Changes to an antibody interface with an Agathobacter DUF4300 protein

The target was a DUF4300 family protein from Agathobacter, possibly a single domain of it, and the binder was an antibody Fv.

Target sequence: IRRKRALRMINILKKTFSDNWKKYGFQIDSNCISLISIAIYDPDSDAMFVGHTGVLIKYSDYYLFVEKIAFEQPYQATKVNNMDELLSILSLRPEYFGEEKEAGPFVYNNGDYVGTLELQG

Starting design: VH: EVQLVESGGGLVRPGRSLRLSCTVSGFIFSRYLMSWVRQAPGKGLEWISFIRYEYYGYTKEYAASVKGRFTISRDDSKNIAYLQMNSLKTEDTAVYYCTRILNLAFSSYGRYRMNVWGQGTTVTVSS VL: DIQMTQSPSSLSASVGDRVTITCRTSQDISSYLAWYQQKPGKAPKLLIFDASRLKTGVPSRFSGSGSGTVFTLTISSLQPEDFAAYYCQQTNSTPFTFGQGTRLEIK

Predicted complex (target, then binder):
């Protein structure tokens, strides 16, 4: 299955901020851009840690989720229609899940809890 | 309760082959990366290979000292990891440890650690 | 490959001593370093990962610190069971090289 991939998104995000600020006078509403954080349980230290983050950009009809899946991988952007669709995509990634079912992983939009992932098999 | 048990070590002549097995129990094998580390007599530890799990397409990495001669593999249905060692040399003489790597997040290798080790199996390559 | 140099290579100490072992790396590895203990005839055991995170079940007298290229393992009050070999390992990039080891012996 081919994943949707976008260009290197750190550079795109930096360029988008810079370009929109300078060229169009873009007003970045704090409600339009947020940080998605995934808190993951580490059984080796018996602690939760933030294991993944991505930027969520809200448009009128959809969201764009910008992330780097692995350090050596390029940034990618995924179009999702709502938060549940984002949670479904994240639930397909087994590296977020340990064997401790009660320990998340938990997803936050900025500081707000939005859901717990269930590994989709 | 978590266990890794290596087998298949022995005495072999240079140029021959051996296949090591690592039988695991007490955890969901298909959710972990597996690795081999060796230790020559009186020497330190040398990482030699790991294999990722199905989500990552079972991709593999090798140390230069064994690349092209050794092949790591796994059978998730049998809970066994393997190390096929071809064209063995005397400098391959070592205790071979199977290890489990915990991978919790996509940040590449950064949070990898070998959190469970087997007891080791001895390979001696000698004329 | 990232070279890992431990110092000292061997160390004699008494029960109750504070001991520090240093691991230096040939390039920046952020915090991606683990420490292992190995007793004679036994497999290594994970002590610390991510430079400073203590593995569950490891005594709190063990601690790790450092980032970048210099890392330390400290044992604050040495116990008889701590006499062993200690290895650092980097996990920044393959190959996941180990330090040459430090043998900690009873004085």
């Amino acid at each position: 299955i081919r994943r949707k991939r976008a260009l290197r998104m750190i550079n795109i995000l930096k360029k988008t901020f810079s370009d929109n600020w300078k060229k169009y006078g873009f007003q970045i509403d704090s409600n339009c851009i947020s940080l998605i954080s995934i808190a993951i349980y580490d059984p080796d230290s018996d602690a939760m840690f933030v294991g993944h983050t991505g930027v969520l950009i809200k448009y009128s009809d959809y969201y764009l989720f910008v992330e780097k899946i692995a350090f050596e991988q390029p940034y990618q952007a995924t179009k999702v229609n709502n938060m549940d669709e984002l949670l479904s995509i994240l639930s397909l990634r087994p590296e977020y899940f340990g064997e401790e079912k009660e320990a998340g992983p938990f997803v936050y939009n900025n500081g707000d809890y939005v859901g717990t992932l269930e590994l989709q098999g | 309760e978590v266990q890794l048990v290596e087998s298949g070590g022995g005495l072999v002549r240079p140029g021959r082959s051996l296949r090591l097995s690592c039988t695991v129990s007490g955890f969901i094998f298909s959710r972990y990366l597996m690795s081999w580390v060796r230790q020559a007599p009186g020497k330190g530890l040398e990482w030699i290979s790991f294999i990722r799990y199905e989500y990552y397409g079972y991709t593999k990495e090798y140390a230069a000292s064994v690349k092209g001669r050794f092949t790591i593999s796994r059978d998730d249905s049998k809970n066994i990891a393997y190390l096929q060692m071809n064209s063995l040399k005397t400098e391959d003489t070592a205790v071979y440890y199977c290890t489990r790597i915990l991978n919790l997040a996509f940040s590449s290798y950064g949070r990898y650690r070998m959190n469970v080790w087997g007891q080791g199996t001895t390979v001696t390559v000698s004329s | 490959d990232i070279q890992m140099t431990q110092s000292p290579s061997s160390l004699s100490a008494s029960v109750g001593d504070r001991v520090t072992i240093t691991c230096r790396t040939s390039q920046d590895i952020s915090s991606y370093l683990a420490w292992y203990q190995q007793k004679p005839g036994k497999a290594p055991k994970l002590l610390i990962f991510d430079a400073s995170r203590l593995k569950t079940g490891v005594p709190s007298r063990f601690s790790g610190s450092g980032s970048g290229t210099v890392f330390t393992l400290t044992i604050s009050s040495l116990q008889p069971e701590d006499f062993a070999a200690y290895y650092c390992q980097q996990t920044n990039s393959t190959p996941f090289t180990f330090g040459q080891g430090t043998r900690l012996e009873i004085k």

Numbering is sequential along each chain. Binder residues are labelled HC (heavy chain) or LC (light chain), and unlabelled residues belong to the target. All structures were computed, and the outcomes came from a model's rating of each predicted interface, not from measurements.

The site comprised strands and an acidic loop running from Ile40 to Thr53, a loop from Ile69 to Phe71, and the helical and loop residues from Arg93 to Glu100. Initially, CDR-H3 lay against the strands and joined CDR-L2 around Asp42 and Asp44, while CDR-H2 met Pro94 and CDR-H1 met Glu99.

Trial 1 combined HC Ile28Thr, HC Ala105Pro and LC Lys55Arg, and outperformed the starting design in silico. In CDR-H1, HC Thr28 kept the backbone hydrogen bond to Glu99 and replaced nonpolar packing with a further hydrogen bond, a natural match for a carboxylate. In CDR-H3, HC Ala105 had touched Gly51 and formed a backbone hydrogen bond with Glu95; the proline ring packed against Ile40, Glu95 and Tyr96 instead, and may have stiffened the loop. LC Arg55, in CDR-L2, preserved the salt bridge to Asp44. No single change could be credited, and all three were carried forward in the current lead.

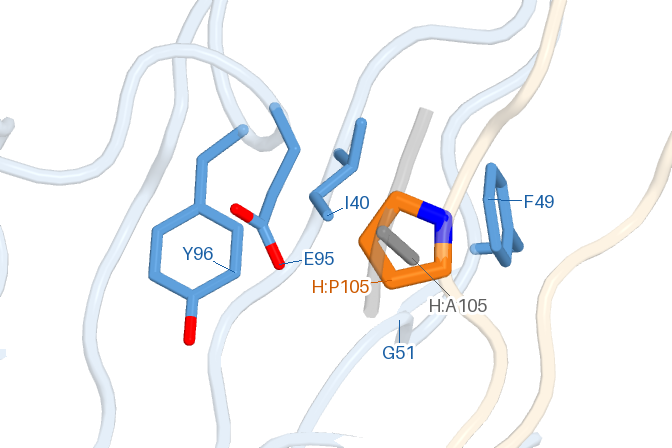
HC Ala105Pro near Ile40, Glu95 and Tyr96, with the old side chain gray, the new one orange and target residues blue. Each close-up shows one of several predicted models, with close polar atoms joined by dashes; the description keeps to bonds found in a majority of the models.

Trial 2, with HC Arg31Lys, HC Tyr56Asn and LC Arg55Asn, was predicted to weaken binding greatly. HC Lys31 retained the arginine's hydrogen bond to the Gly98 backbone. However, HC Asn56 in CDR-H2 lost the tyrosine's hydrogen bond to Glu95, and the short, neutral LC Asn55 no longer engaged Asp44. The binder shifted and HC Pro105 lost its packing, suggesting that these polar contacts had helped to position it.

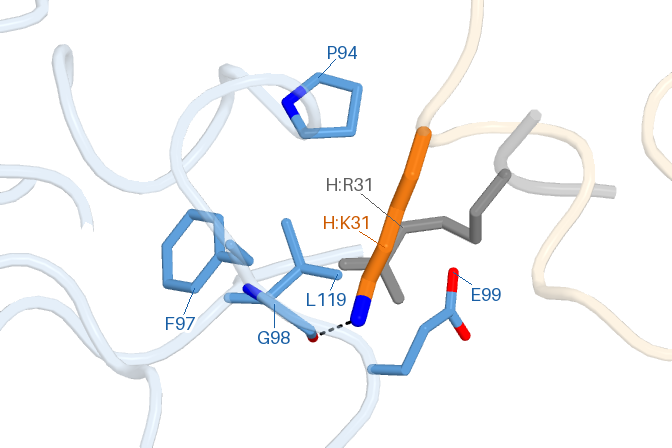
HC Arg31Lys near Pro94, Phe97, Gly98 and Leu119.

In trial 3, HC Arg31Tyr, HC Leu102Phe and HC Ser108Glu were far inferior to the current lead by the score. HC Tyr31 rested on Pro94 and Leu119 without bonding to Gly98. In CDR-H3, HC Phe102 added Asp42 to the leucine's contact with Pro43. HC Ser108 had packed against Ala70 and made a backbone hydrogen bond with Phe71, whereas glutamate found no lasting partner. Its negative charge may have suited this acidic site poorly.

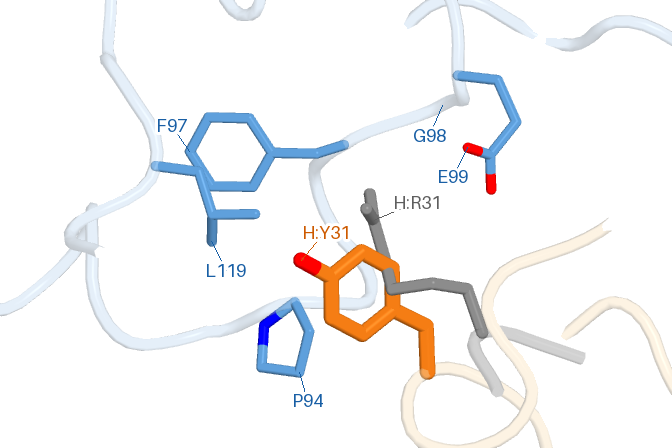
HC Arg31Tyr near Pro94, Gly98 and Leu119.

Trial 4 introduced HC Tyr53Ile, HC Pro105Ser and HC Phe106Asn, which together were predicted to be harmful. HC Ile53 in CDR-H2 still lay against Pro94. HC Ser105 exchanged the proline's packing for a hydrogen bond to the Gly51 backbone, and HC Asn106 exchanged aromatic contact with Phe49 for a backbone bond with Phe71. The new bonds apparently did not repay the loss of nonpolar contact.

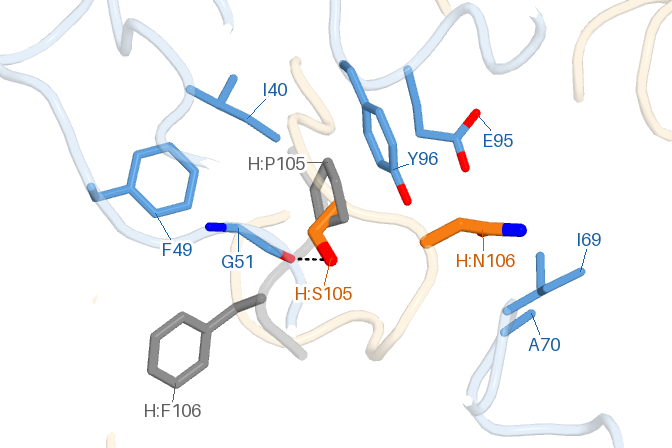
HC Pro105Ser and HC Phe106Asn near Ile40, Phe49, Gly51 and Tyr96.

HC Tyr53Asn, HC Tyr55Phe and LC Arg55Lys, tested in trial 5, underperformed the current lead by a wide margin in silico. HC Asn53 only grazed Pro94, although its CDR-H2 neighbor HC Phe55 extended its packing from Pro94 to Ile69, Arg93 and Glu95. LC Lys55 touched Asp44 without a salt bridge, and CDR-H3 lost packing against Phe49. Lysine had formed that bridge in the starting design, so the loss probably depended on the surrounding changes.

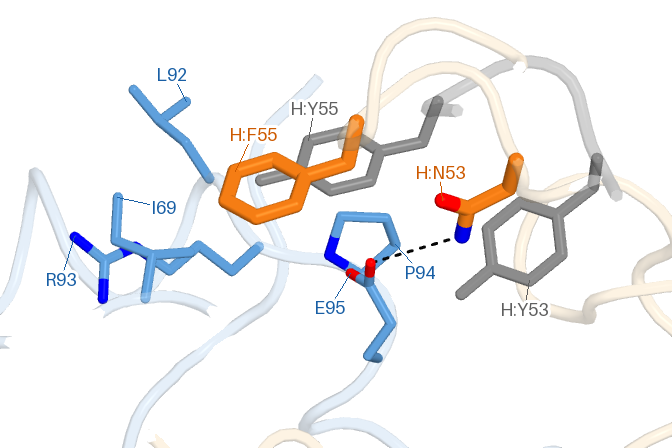
HC Tyr55Phe and HC Tyr53Asn near Ile69, Arg93, Pro94 and Glu95.

Trial 6 made the changes HC Tyr32Arg, HC Tyr53Ile and HC Tyr55Gln, and the variant was inferior by the score. HC Tyr32 in CDR-H1 had both packed against Glu99 and hydrogen-bonded to it. Arginine scarcely reached that residue, despite its complementary charge. HC Gln55 stayed on Pro94, but HC Ile53 did not. Removing the aromatic rings may have left this end of the site less well covered.

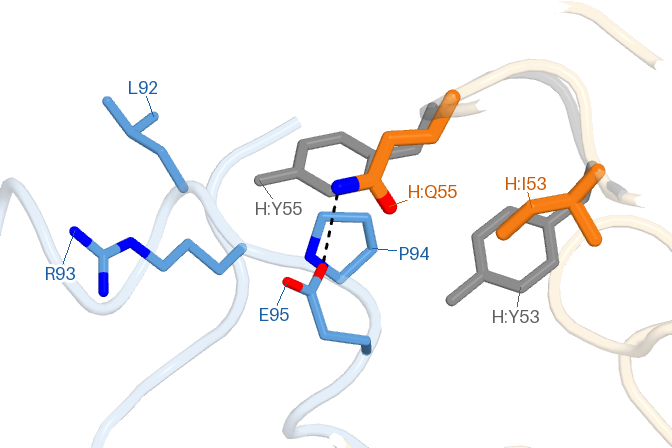
HC Tyr55Gln and HC Tyr53Ile near Arg93, Pro94 and Glu95.

For trial 7, HC Ser108Tyr, HC Arg113Tyr and LC Arg55His were predicted to be very harmful. The model could not place the binder reliably, so the new contacts were unknown. HC Arg113 in CDR-H3 had formed salt bridges with Asp42 and Asp44, and LC Arg55 with Asp44. Replacing both with largely uncharged rings was a plausible cause, though a bulky residue at HC position 108 may also have contributed.

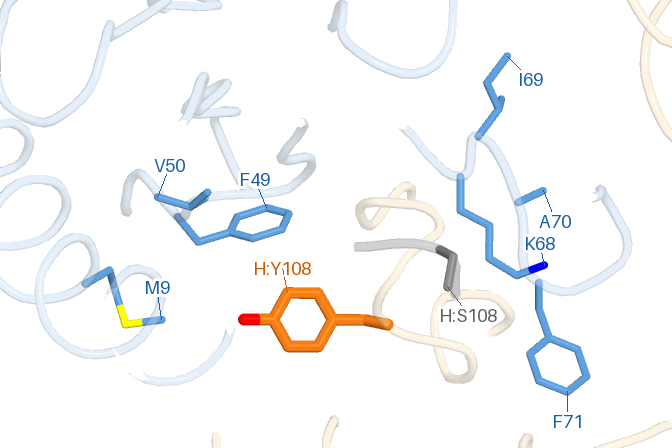
HC Ser108Tyr near Ile69, Ala70 and Phe71, with the variant laid onto the earlier design's pose.

Trial 8 comprised HC Tyr53Arg, HC Pro105Ser and HC Ser108Gly, and underperformed in silico. HC Arg53 kept contact with Pro94 and added a hydrogen bond to its backbone. HC Ser105 made a backbone bond with Glu95 and touched Tyr96, but lacked the proline's contact with Ile40. HC Gly108 lost the bond to Phe71 and merely brushed that loop. Two serines and glycines in place of a proline and serine may have left CDR-H3 too flexible.

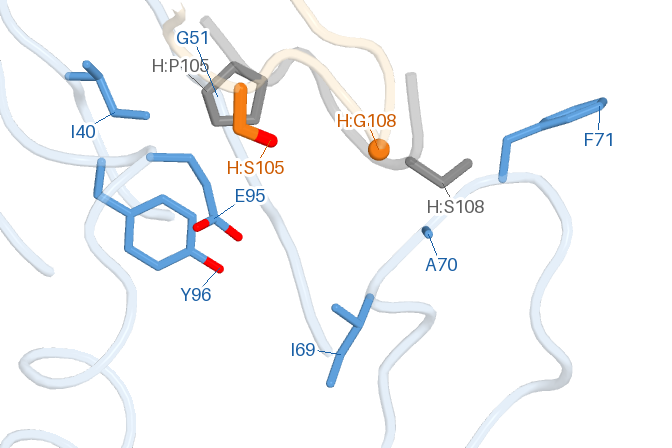
HC Pro105Ser and HC Ser108Gly near Ile40, Phe71, Glu95 and Tyr96.

With HC Ser108Asn, HC Arg113Lys and LC Leu54Ile, trial 9 was predicted to weaken binding. HC Lys113 maintained the salt bridges to Asp42 and Asp44, and LC Ile54 in CDR-L2 was as peripheral as the leucine. HC Asn108 lost the serine's contacts with Ala70 and Phe71. Elsewhere, HC Phe106 left Phe49 and LC Phe49 left Asp42. Conserving the positive charge was thus not enough to protect this combination.

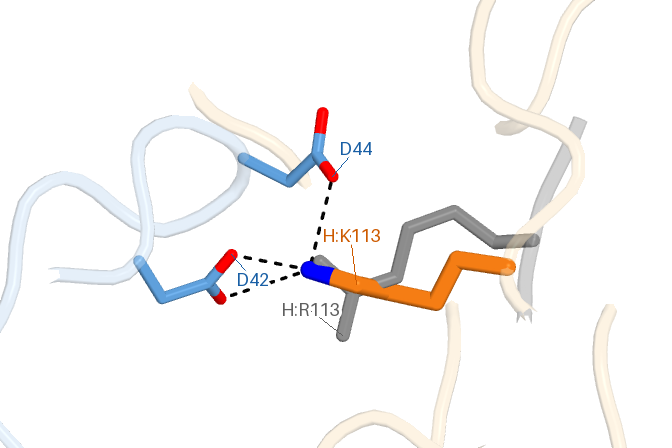
HC Arg113Lys near Asp42 and Asp44.

Trial 10 joined HC Phe106Val, HC Ser107Gly and HC Arg113Lys, and was far inferior by the score. Lysine again kept the salt bridges. The backbone hydrogen bond with Gly51 passed from HC Ser107 to HC Val106, which lacked the phenylalanine's packing against Phe49, and HC Gly107 made no stable contact. This suggested that CDR-H3 had slipped along the strand. Contacts with Ile40, Pro94 and Gly98 were lost as well.

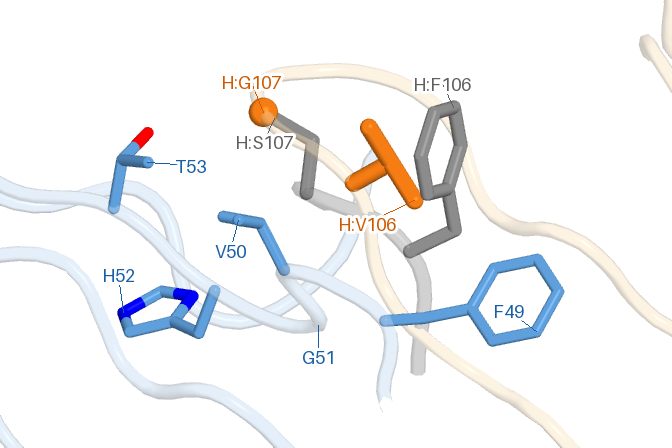
HC Phe106Val and HC Ser107Gly near Phe49, Val50 and Gly51.

In trial 11, HC Arg31Leu, HC Pro105Tyr and HC Arg111Leu were predicted to be harmful. HC Leu31 touched Pro94, but its side chain could not hydrogen-bond to Gly98. The larger HC Tyr105 lay against Phe49 and Gly51 instead of Ile40, Glu95 and Tyr96. In CDR-H3, HC Leu111 packed against Phe49, which the arginine had only skimmed, while HC Phe106 moved off it. The added nonpolar contacts apparently did not offset those they displaced.

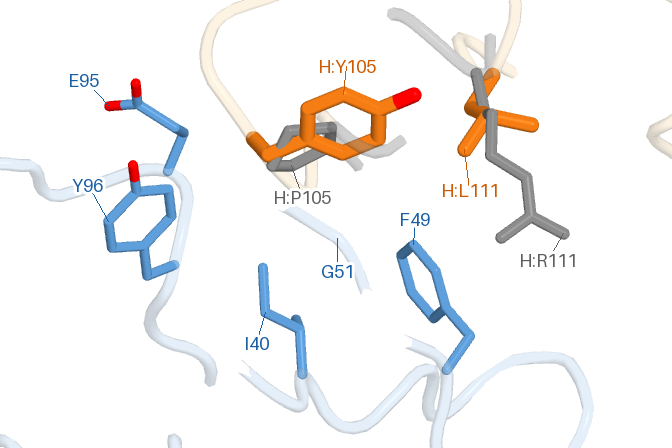
HC Pro105Tyr and HC Arg111Leu near Ile40, Phe49, Gly51 and Tyr96.

Trial 12 brought together HC Tyr53Arg, HC Ser107Asn and HC Ser108Gly, and was predicted to strengthen binding. HC Asn107 kept the backbone bond with Gly51, while HC Arg53 and HC Gly108 had only faint contact where their predecessors had met Pro94 and the Phe71 loop. HC Arg31 gained packing against Gly98, and HC Phe106 left Phe49. These contacts did not explain the gain. Trial 8 had shared two of the changes, so the difference lay in keeping HC Pro105, adding HC Asn107, or both. This variant became the current lead, with all three changes retained.

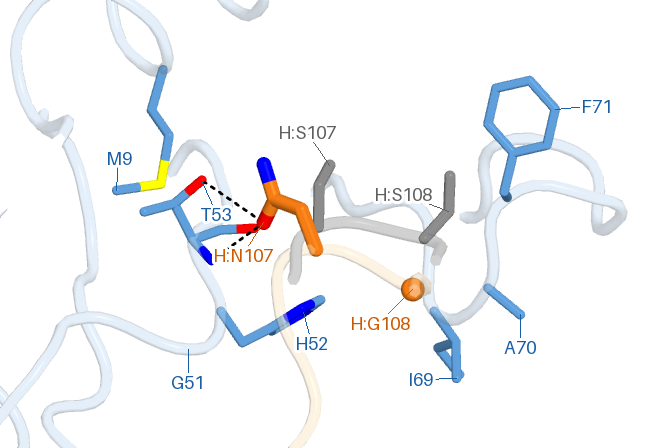
HC Ser107Asn and HC Ser108Gly near Gly51, Ile69, Ala70 and Phe71.

HC Arg113Glu, HC Asn115Tyr and LC Arg55His made up trial 13, which greatly underperformed the current lead in silico. No dependable binding arrangement emerged. All three original residues had engaged Asp44, the arginines through salt bridges and HC Asn115 in CDR-H3 through a hydrogen bond. Losing these partners and introducing a like charge probably made the acidic loop hard to accommodate.

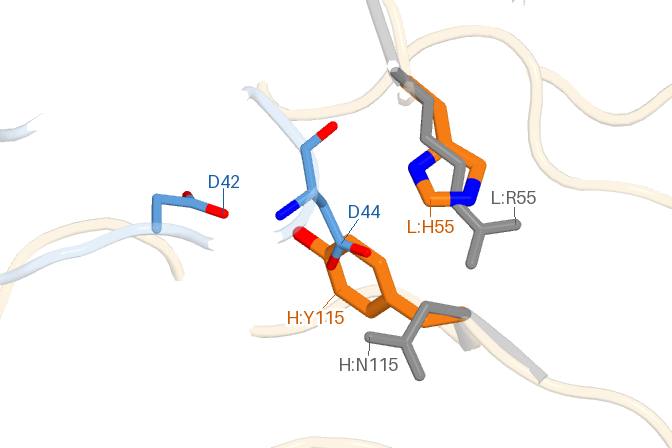
HC Asn115Tyr and LC Arg55His near Asp42 and Asp44, with the variant laid onto the earlier design's pose.

Trial 14 tested HC Leu102Ala, HC Gly108Leu and LC Phe49Ile, a set predicted to be very harmful. HC Ala102 lost the leucine's packing against Pro43, and HC Leu108 found no consistent partner. The framework residue LC Phe49 had covered Asp42, Asp44 and Ser45, whereas isoleucine reached only Asp44. The binder moved and HC Thr28 lost its bonds to Glu99, suggesting that packing around the acidic loop helped to orient the whole Fv.

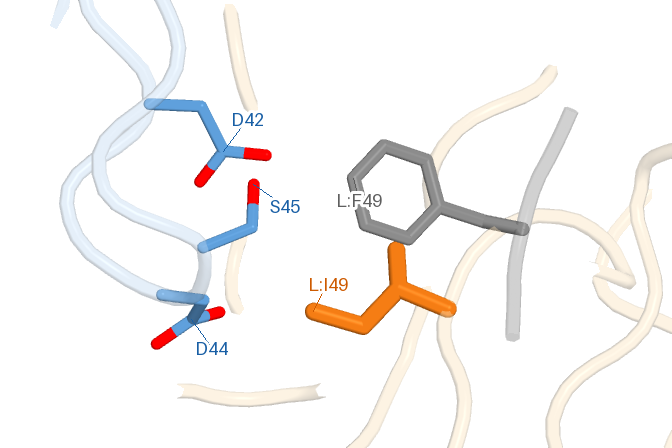
LC Phe49Ile near Asp42, Asp44 and Ser45.

In trial 15, HC Tyr55Glu, LC Phe49Arg and LC Arg53Phe were predicted to weaken binding sharply. HC Glu55 still touched Pro94 but brought a negative charge near Glu95. LC Arg49 replaced aromatic packing with a salt bridge to Asp42 and a hydrogen bond to Ser45, while LC Thr56 lost contact with Ser45. LC position 53, in CDR-L2, held no persistent contact with either residue in place. Charge repulsion or the missing rings may have outweighed the new polar bonds.

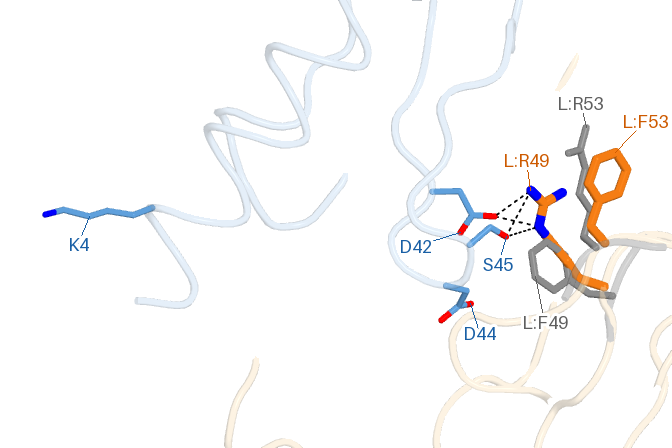
LC Phe49Arg and LC Arg53Phe near Asp42, Asp44 and Ser45.

The best design overall came from trial 12. It carried HC Ile28Thr, HC Tyr53Arg, HC Ala105Pro, HC Ser107Asn, HC Ser108Gly and LC Lys55Arg, outperformed the starting design in silico, and had a confidently modelled interface.

Final design: VH: EVQLVESGGGLVRPGRSLRLSCTVSGFTFSRYLMSWVRQAPGKGLEWISFIRREYYGYTKEYAASVKGRFTISRDDSKNIAYLQMNSLKTEDTAVYYCTRILNLPFNGYGRYRMNVWGQGTTVTVSS VL: DIQMTQSPSSLSASVGDRVTITCRTSQDISSYLAWYQQKPGKAPKLLIFDASRLRTGVPSRFSGSGSGTVFTLTISSLQPEDFAAYYCQQTNSTPFTFGQGTRLEIK

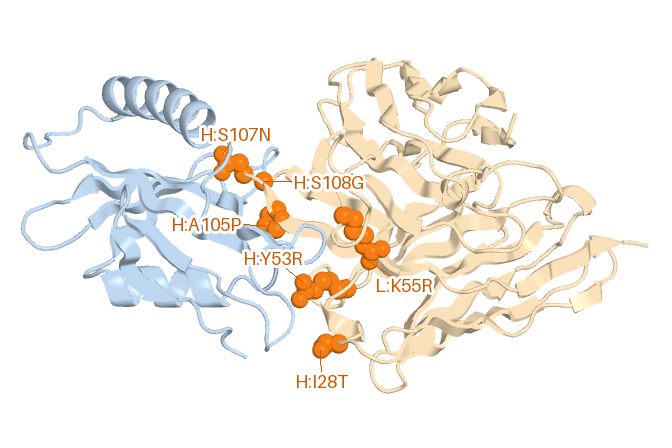
The final complex, with the target pale blue, the binder pale orange and side chains that differ from the start as orange spheres.

Although changes were always tested in groups, the predictions favored a consistent pattern. Asp42 and Asp44 were best met by arginines at HC 113 and LC 55, a hydrogen-bonding asparagine at HC 115, and packing from LC Phe49, with HC Leu102 against Pro43. In the center, the favored CDR-H3 placed a compact proline at HC 105 against Ile40 and Tyr96, a leucine at HC 104 against Phe49, and the backbone of HC 107 against Gly51. At the other end, the predictions favored hydrogen-bond donors for Gly98 and Glu99, supplied by HC Thr28, HC Arg31 and HC Tyr32, with HC Tyr55 on Pro94. They disfavored combinations that removed positive charge from around the acidic loop, introduced glutamate, replaced LC Phe49 or HC Pro105, or put anything larger than serine at HC 108.